# Substitutions in a minibinder against a glutamine amidotransferase domain-containing protein

The target was a glutamine amidotransferase domain-containing protein from Alphaproteobacteria.

Target sequence: MTRILAIHPGTAYHCETLEAPRYARLFDALVRPEDLGDIDLSRFDIVLAPCRTPASRLAPHRARLADYLDCGGAVVAMGETDQHLWLPSIRFTNVPTNWWWWLEPGASLGLSIADPEHPLFARIGANDIAWHLHGVFSPPDGARSLIDDAEGRSVLYLDEATTKGRMLVTSLDPFYHHGSHFMPAATRFLDGFLPWLKEEF

Starting binder sequence: GNVPLPELLREAGRLLARAARMLREGYSFDDFEDLFYRLGFYWKEAQANPRVSEEIKATIRRTLYQIEAKLNELQAQ

This is the structural model for those sequences.
């Protein structure tokens, strides 16, 4: 059974998402960034950083997370965490945010499922990734992009190549949007994504 | 839209007042993003309701542009 440690930054929307009965049952520990130094990470198969955890609160743990990955651990790094500041081999590019995509008739973000045969997409579909984002990635050689933007840049990718462990890296921020109560697509994403992490990742 | 006119006008007015205060006082990126989504919902409702005056629609749209400008400024920092 997969053991998941979720980092808990403590804002209102983090509480609304991480402590929700529908999701809290999937986490084996909820740990403040400041308390990670007291935790034996080897007890967990996955360390999850939810959306909008400030990079300044994650960066002190960069070396321990790199060691964890080098020992076969898995890190799930959600959006708006500046992953390049606290994880190895990350190439992140900010993009201009399309604030109007959901307000204009016929507008689209142009996001697409790049690898529809991946088991994740038995749990979530194209309508479950439809909200705006603020950046994209250039995955390292050997990584597998799962969701792309219209220009073929990665929005969500899986890196099983650059360490002995795994990194799932995304610019999507469903923990923020679920906890803020405004994007039904974010809730549908979490309802598929988090059980998939627990059961199949 | 499905929002009755009295509720639409009340909630849009409340959000417009909040926007004026937040733009004046300086709030976080997350606070302005939440505001954009909430006012944006009432923008869509106003566009769908023929009983909403063009003046009110224009005010909501102008305020969304101001919030967008603030969001882009904060993102560039």
């Amino acid at each position: 059974m997969t053991r998941i440690l979720a980092i808990h930054p403590g804002t209102a929307y983090h509480c609304e998402t991480l402590e929700a009965p529908r999701y809290a049952r999937l986490f084996d520990a909820l740990v403040r960034p400041e308390d990670l130094g007291d935790i034996d990470l080897s007890r967990f198969d996955i360390v999850l950083a939810p959306c909008r955890t400030p990079a300044s609160r994650l960066a002190p743990h960069r070396a321990r997370l790199a060691d964890y990955l080098d020992c076969g651990g898995a890190v799930v790094a959600m959006g708006e965490t500046d992953q390049h500041l606290w994880l190895p081999s990350i190439r992140f590019t900010n993009v201009p945010t399309n604030w109007w995509w959901w307000l204009e008739p016929g507008a689209s973000l142009g996001l697409s499922i790049a690898d529809p045969e991946h088991p994740l997409f038995a749990r979530i579909g194209a309508n479950d990734i439809a909200w705006h984002l603020h950046g994209v990635f250039s995955p390292p050689d050997g990584a597998r992009s799962l969701i792309d933007d219209a220009e073929g840049r990665s929005v969500l990718y899986l890196d099983e190549a650059t360490t002995k462990g795994r990194m799932l890296v995304t610019s999507l921020d469903p923990f923020y949007h679920h906890g803020s109560h405004f994007m039904p697509a974010a809730t549908r994403f979490l309802d598929g994504f988090l059980p998939w992490l627990k059961e199949e990742f | 839209g499905n929002v009755p006119l009295p509720e639409l006008l009340r909630e849009a007015g409340r959000l417009l007042a909040r926007a004026a205060r937040m733009l004046r006082e300086g709030y976080s990126f997350d606070d302005f993003e939440d505001l954009f989504y909430r006012l944006g919902f009432y923008w869509k409702e106003a566009q769908a309701n023929p009983r909403v005056s063009e003046e009110i629609k224009a005010t909501i749209r102008r305020t969304l542009y101001q919030i967008e400008a603030k969001l882009n400024e904060l993102q560039a920092q």

Every structure and binding outcome described here was predicted by computation, not measured.

## Helix 2 and the patch around target H132

As a result of Y37M, the binder gained a large amount of predicted affinity. Y37, on helix 2, had hydrogen-bonded to target H132 and rested against target W102, H177, F182 and M183. Methionine gave up the hydrogen bond, stayed against W102, H132 and M183, and reached target H181, which binder D34 and R38 now also engaged. A slimmer, flexible side chain may have let the helix settle better against this ring-rich patch. The mutant became the running best.

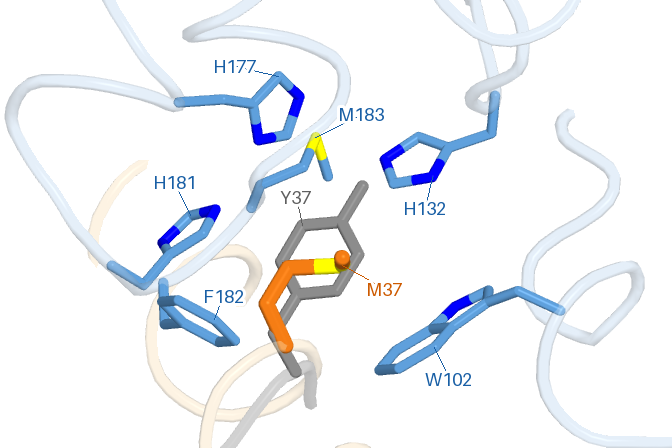
Y37M among target W102, H132, H181 and M183, with the old side chain in gray, the new one in orange and target residues in blue. Dashes in these pictures mark polar contacts in a single prediction; the text follows the consensus of the predictions, so the two can differ.

The model suggested that M37Y, I56T and Y65R together hindered recognition of the target. Tyrosine recovered its earlier contacts, but binder D34 lost a backbone hydrogen bond with target Y176, and binder R38 left target S180 and H181. On helix 3, position 56 had no stable contact, and position 65 lay against target W100 before and after. The returning tyrosine was the likeliest cause, and the Y37M mutant remained the running best.

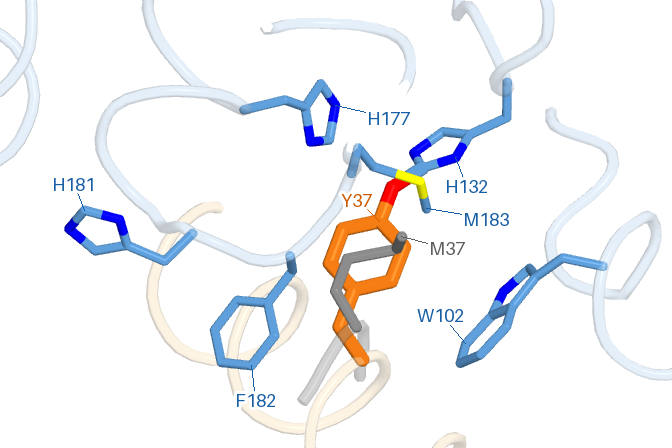
M37Y beside target W102, H132, H177 and F182.

The combination of L16Q, M37D, F41Y and Y65K was flagged for a predicted affinity gain. D37 hydrogen-bonded to target H132, as tyrosine had, but with far less bulk, and it touched target F182. Binder F41 had only grazed target W102, whereas Y41 leaned on F182, as did binder R38. Position 16 had no stable contact, and K65 stayed on target W100. The new contacts around F182 may have outweighed hydrogen bonds lost by binder E33 and D34, although no single substitution could be credited. All four were carried forward.

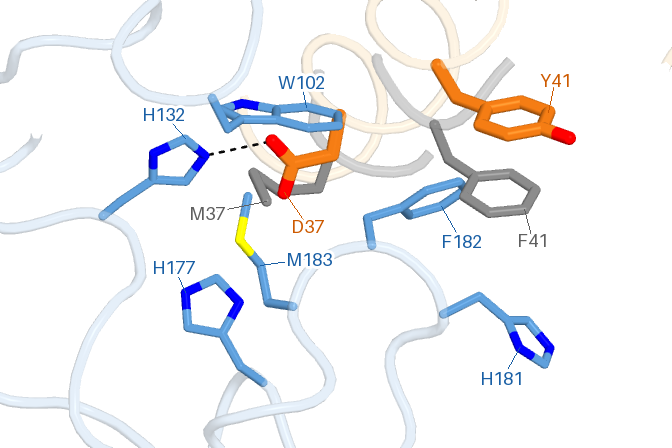
M37D and F41Y with target W102, H132, H181 and F182.

## Helices 2 and 3 along target R52, W99 and W100

Introducing E33Y, Y41M, K44F and E68A was predicted to hurt binding severely. Binder E33 had formed a salt bridge with target R52 and a hydrogen bond with target H177, while binder E68 had lain across target W99 and W100, hydrogen-bonding to the latter. Y41 had touched target F182, and K44 target W102 and L103. The mutant could not be placed reliably on the target, so its contacts were unknown. Removing both glutamates was a plausible cause, and the running best was kept.

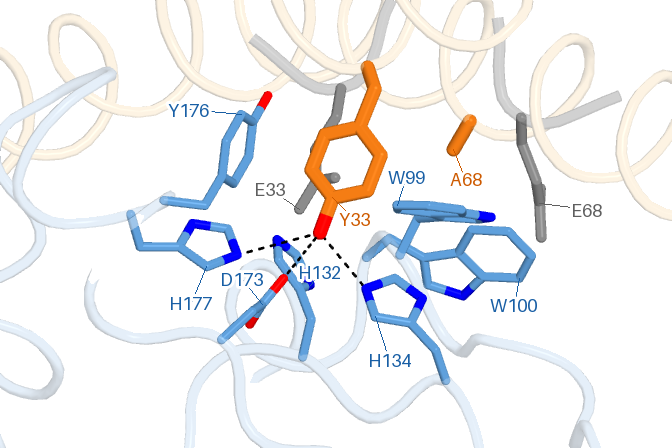
E33Y and E68A with target W99, W100, H132 and Y176.

With E33N, E68A and Q75R, much of the computed affinity was lost. The same glutamates were removed, along with binder Q75, which had hydrogen-bonded to target T97 and the backbone of target H134. No dependable bound arrangement emerged. Neither asparagine nor alanine has the reach or charge of glutamate, but the loss could not be apportioned, and the mutant was dropped.

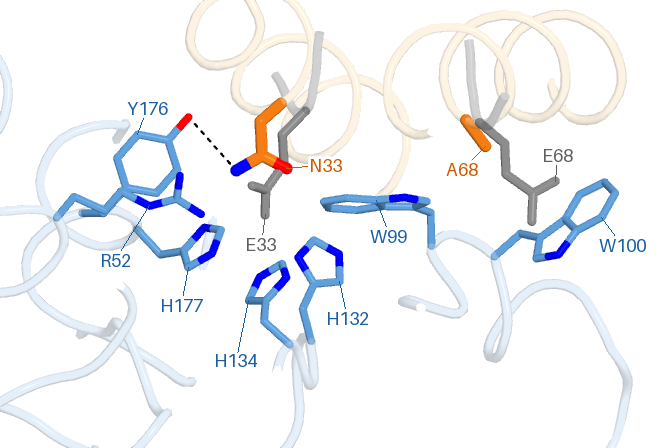
E33N and E68A with target R52, W99, W100 and H177.

Modelling suggested that D37H, R61W and N72D greatly hindered recognition. D37 had hydrogen-bonded to target H132, R61 had rested on target W100 while forming a salt bridge with target E104, and N72 had hydrogen-bonded to target W99. Tryptophan could not have kept that salt bridge, and histidine put a ring back at position 37. Either might have mattered, but the mutant's placement was too uncertain to tell, and it was set aside.

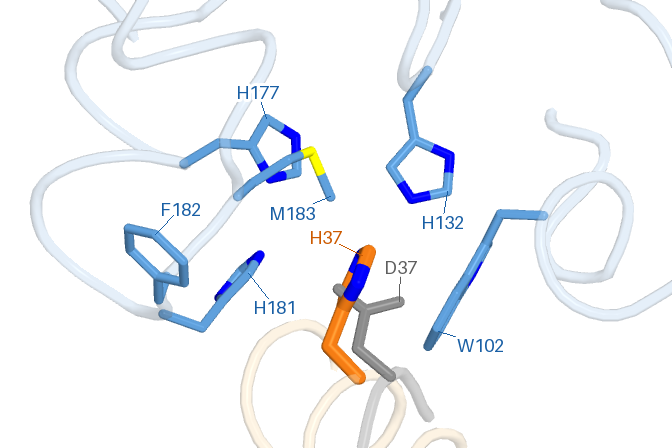
D37H near target W102, H132, H177 and F182.

The set E33I, D34M and D37V was flagged for a large predicted affinity loss. I33 still touched target W99 and Y176 but could not pair with target R52. V37 lost the hydrogen bond to target H132, and position 34 merely brushed the target before and after. Binder D30 also let go of target Y13 and R52. This stretch of helix 2 appeared to need polar groups that hydrophobic contact could not replace, and the running best stood.

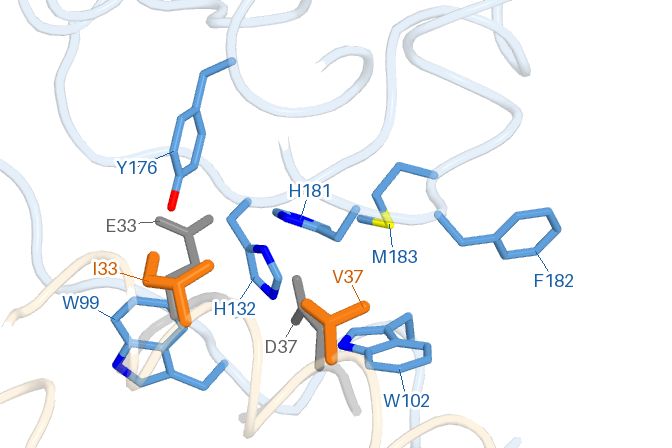
E33I and D37V with target W99, W102, H132 and Y176.

The K57R change was about neutral for predicted binding. Neither lysine nor arginine at this helix 3 position made lasting contact with the target, and the charge was conserved. The substitution was not retained.

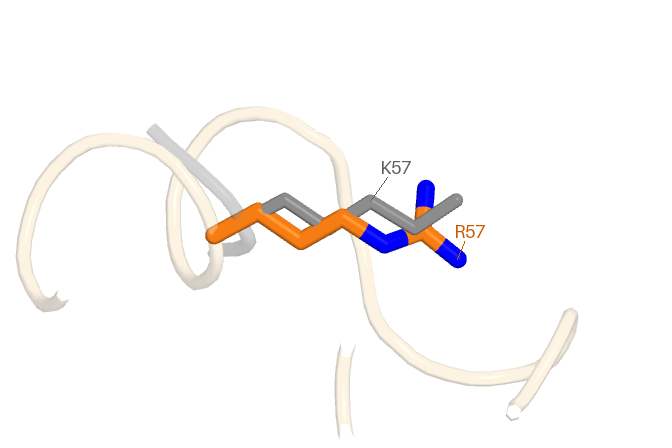
K57R, with no target residue near enough to be drawn.

As a result of E33Q, D37E and K44R, modelled affinity fell sharply. E37 still hydrogen-bonded to target H132, and R44 still lay against target W102 and L103. Q33, however, held target R52 by a neutral hydrogen bond in place of the salt bridge. Binder D30 also lost target Y176, and binder R38 lost target F182. The missing charge at position 33 or the added length at position 37 may have unsettled the helix. None of these substitutions was kept.

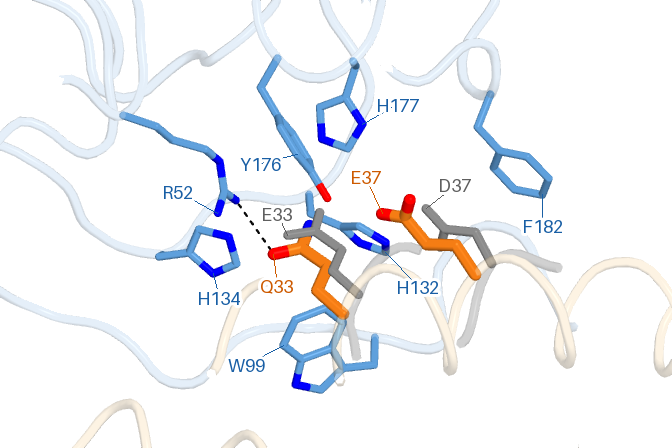
E33Q and D37E with target R52, W99, H132 and F182.

The model indicated that D30V, K44Y and L71M strongly impaired recognition. D30 had formed a salt bridge with target R52 and a hydrogen bond with target Y13, neither of which a valine side chain can supply. K44 had rested on target W102 and L103, and L71 on target W99. Without a reliable complex, lost polar contacts could not be distinguished from a poor fit of the new side chains. The running best was unchanged.

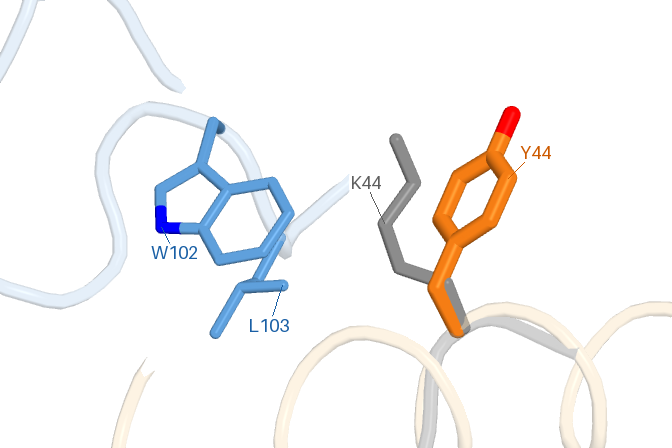
K44Y beside target W102 and L103, with the mutant superimposed on the earlier design's pose.

E33Y alone was flagged for a large loss of predicted affinity. Tyrosine made extensive contact, lying against target W99, H132 and Y176 and hydrogen-bonding to target H134 and H177. Yet the salt bridge to target R52 disappeared, binder F29 lost H134, and binder D30 lost its hydrogen bonds with target Y13 and Y176. Glutamate's charge and shape apparently mattered more than added surface, even with the like charge of target D173 nearby. E33 was retained.

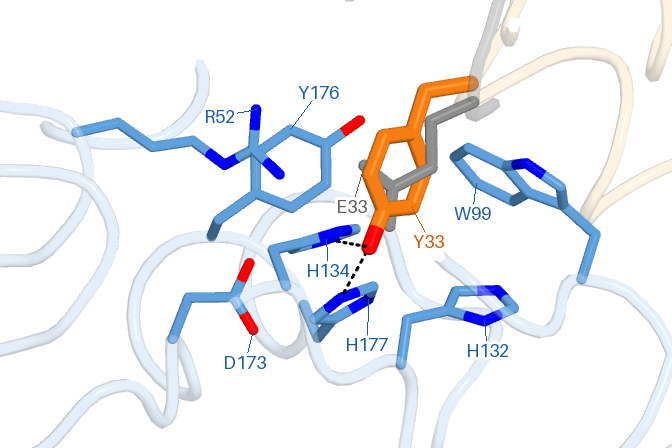
E33Y among target R52, W99, H134, D173 and H177.

## The contacts with target H132 and W100

The D37L change was predicted to hurt binding. Leucine touched target W102, H132 and H181, much as methionine had, but gave up aspartate's hydrogen bond to H132 and its contact with target F182. In this background, a short hydrogen-bond acceptor seemed to suit the histidine better than hydrophobic contact alone. D37 stayed.

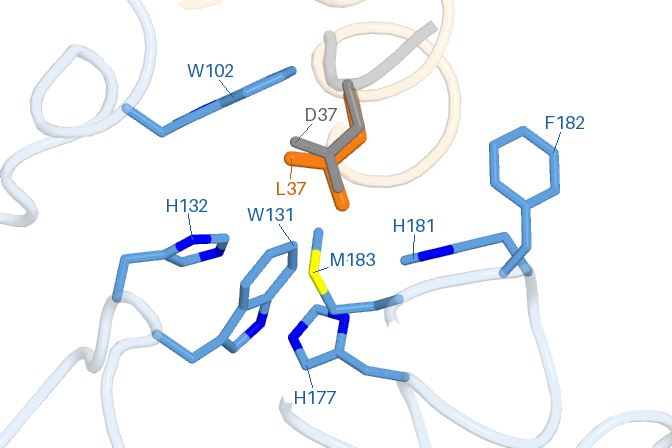
D37L beside target W102, H132, H181 and F182.

With K65R, computed affinity was essentially neither gained nor lost. Both long, cationic side chains lay against the ring of target W100. Binder D34 gained a backbone hydrogen bond with target Y176, while binder E68 no longer nestled against W100. The running best kept K65.

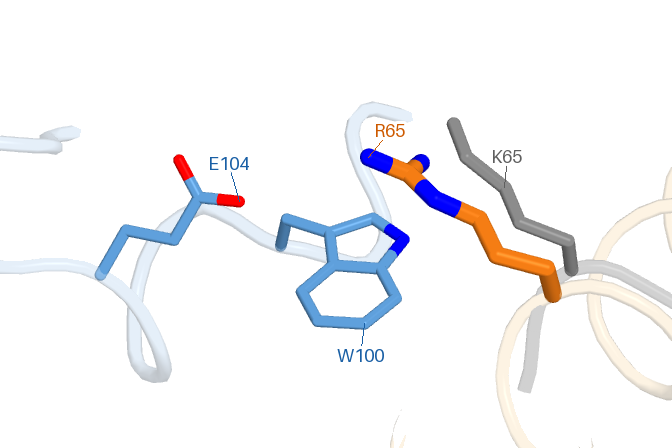
K65R with target W100 and E104.

## The surface around target R52, Y176 and W99

The model suggested that D30N, W43Y and L71T enhanced recognition. N30 traded the salt bridge with target R52 for a hydrogen bond and lost target Y13, but kept its hold on target Y176. W43 had touched target W100, L103 and E104, whereas Y43 touched only W100. T71 stayed on target W99, and binder E33 lost contact with target Y176 and H177. These sparser contacts did not explain the improvement, and no substitution was tested alone. The mutant became the running best.

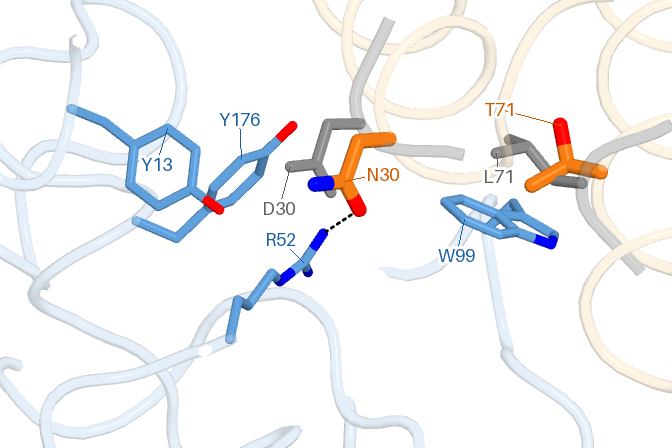
D30N and L71T with target Y13, R52, W99 and Y176.

The combination of F29V, E33S and T71V was flagged for a steep predicted affinity loss. F29 had lain against target W99 and H134, but V29 made no stable contact. S33 touched W99 without reaching target R52, and V71 remained on W99. Binder K44 gained a hydrogen bond to the backbone of target W102, while binder N30 lost target Y176 and binder N72 lost its hydrogen bond to W99. Shortening positions 29 and 33 probably removed important anchors, and the mutant was discarded.

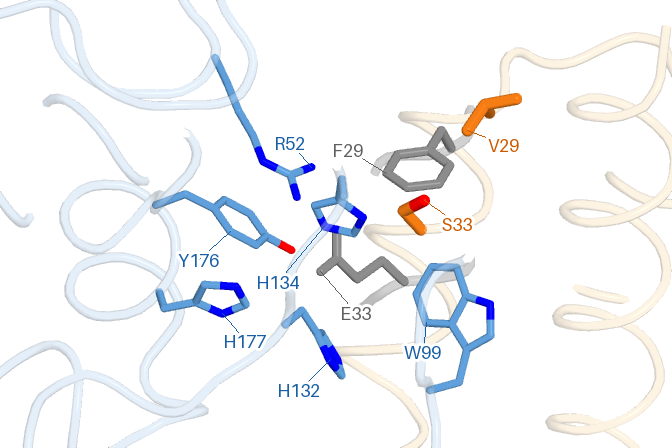
E33S and F29V with target R52, W99, H134 and Y176.

## The interface as a whole

The best design overall carried L16Q, D30N, Y37D, F41Y, W43Y, Y65K and L71T. It was predicted to bind far better than the starting design, through a confidently modelled interface.

Final binder sequence: GNVPLPELLREAGRLQARAARMLREGYSFNDFEDLFDRLGYYYKEAQANPRVSEEIKATIRRTLKQIEAKTNELQAQ

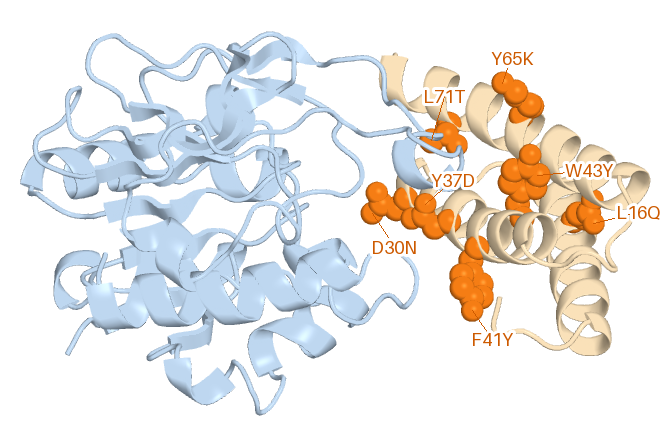
The final complex, with the target in pale blue, the binder in pale orange and side chains that differ from the start as orange spheres.

The predictions favored a binder that combined polar anchors on helix 2 with close cover of the target's tryptophans. The best-supported anchors were glutamate at position 33, paired with target R52, and a short aspartate at position 37, hydrogen-bonded to target H132. Position 30 accommodated aspartate or asparagine beside R52, and binder R38 and Y41 covered target F182. Target W99 and W100 were surrounded by binder aromatics F29, F36 and Y43, by the side chains of R61, L64, K65 and T71, and by hydrogen bonds from E68 and N72, although most of these were never tested singly. Lysine and arginine served about equally at position 65.

The predictions disfavored tyrosine at position 33 or 37, and leucine in place of D37. Every mutant lacking E33 fared far worse. Combinations that included F29V, D30V or E68A, or R61W with N72D, also fared far worse, though the individual costs of those substitutions remained unresolved.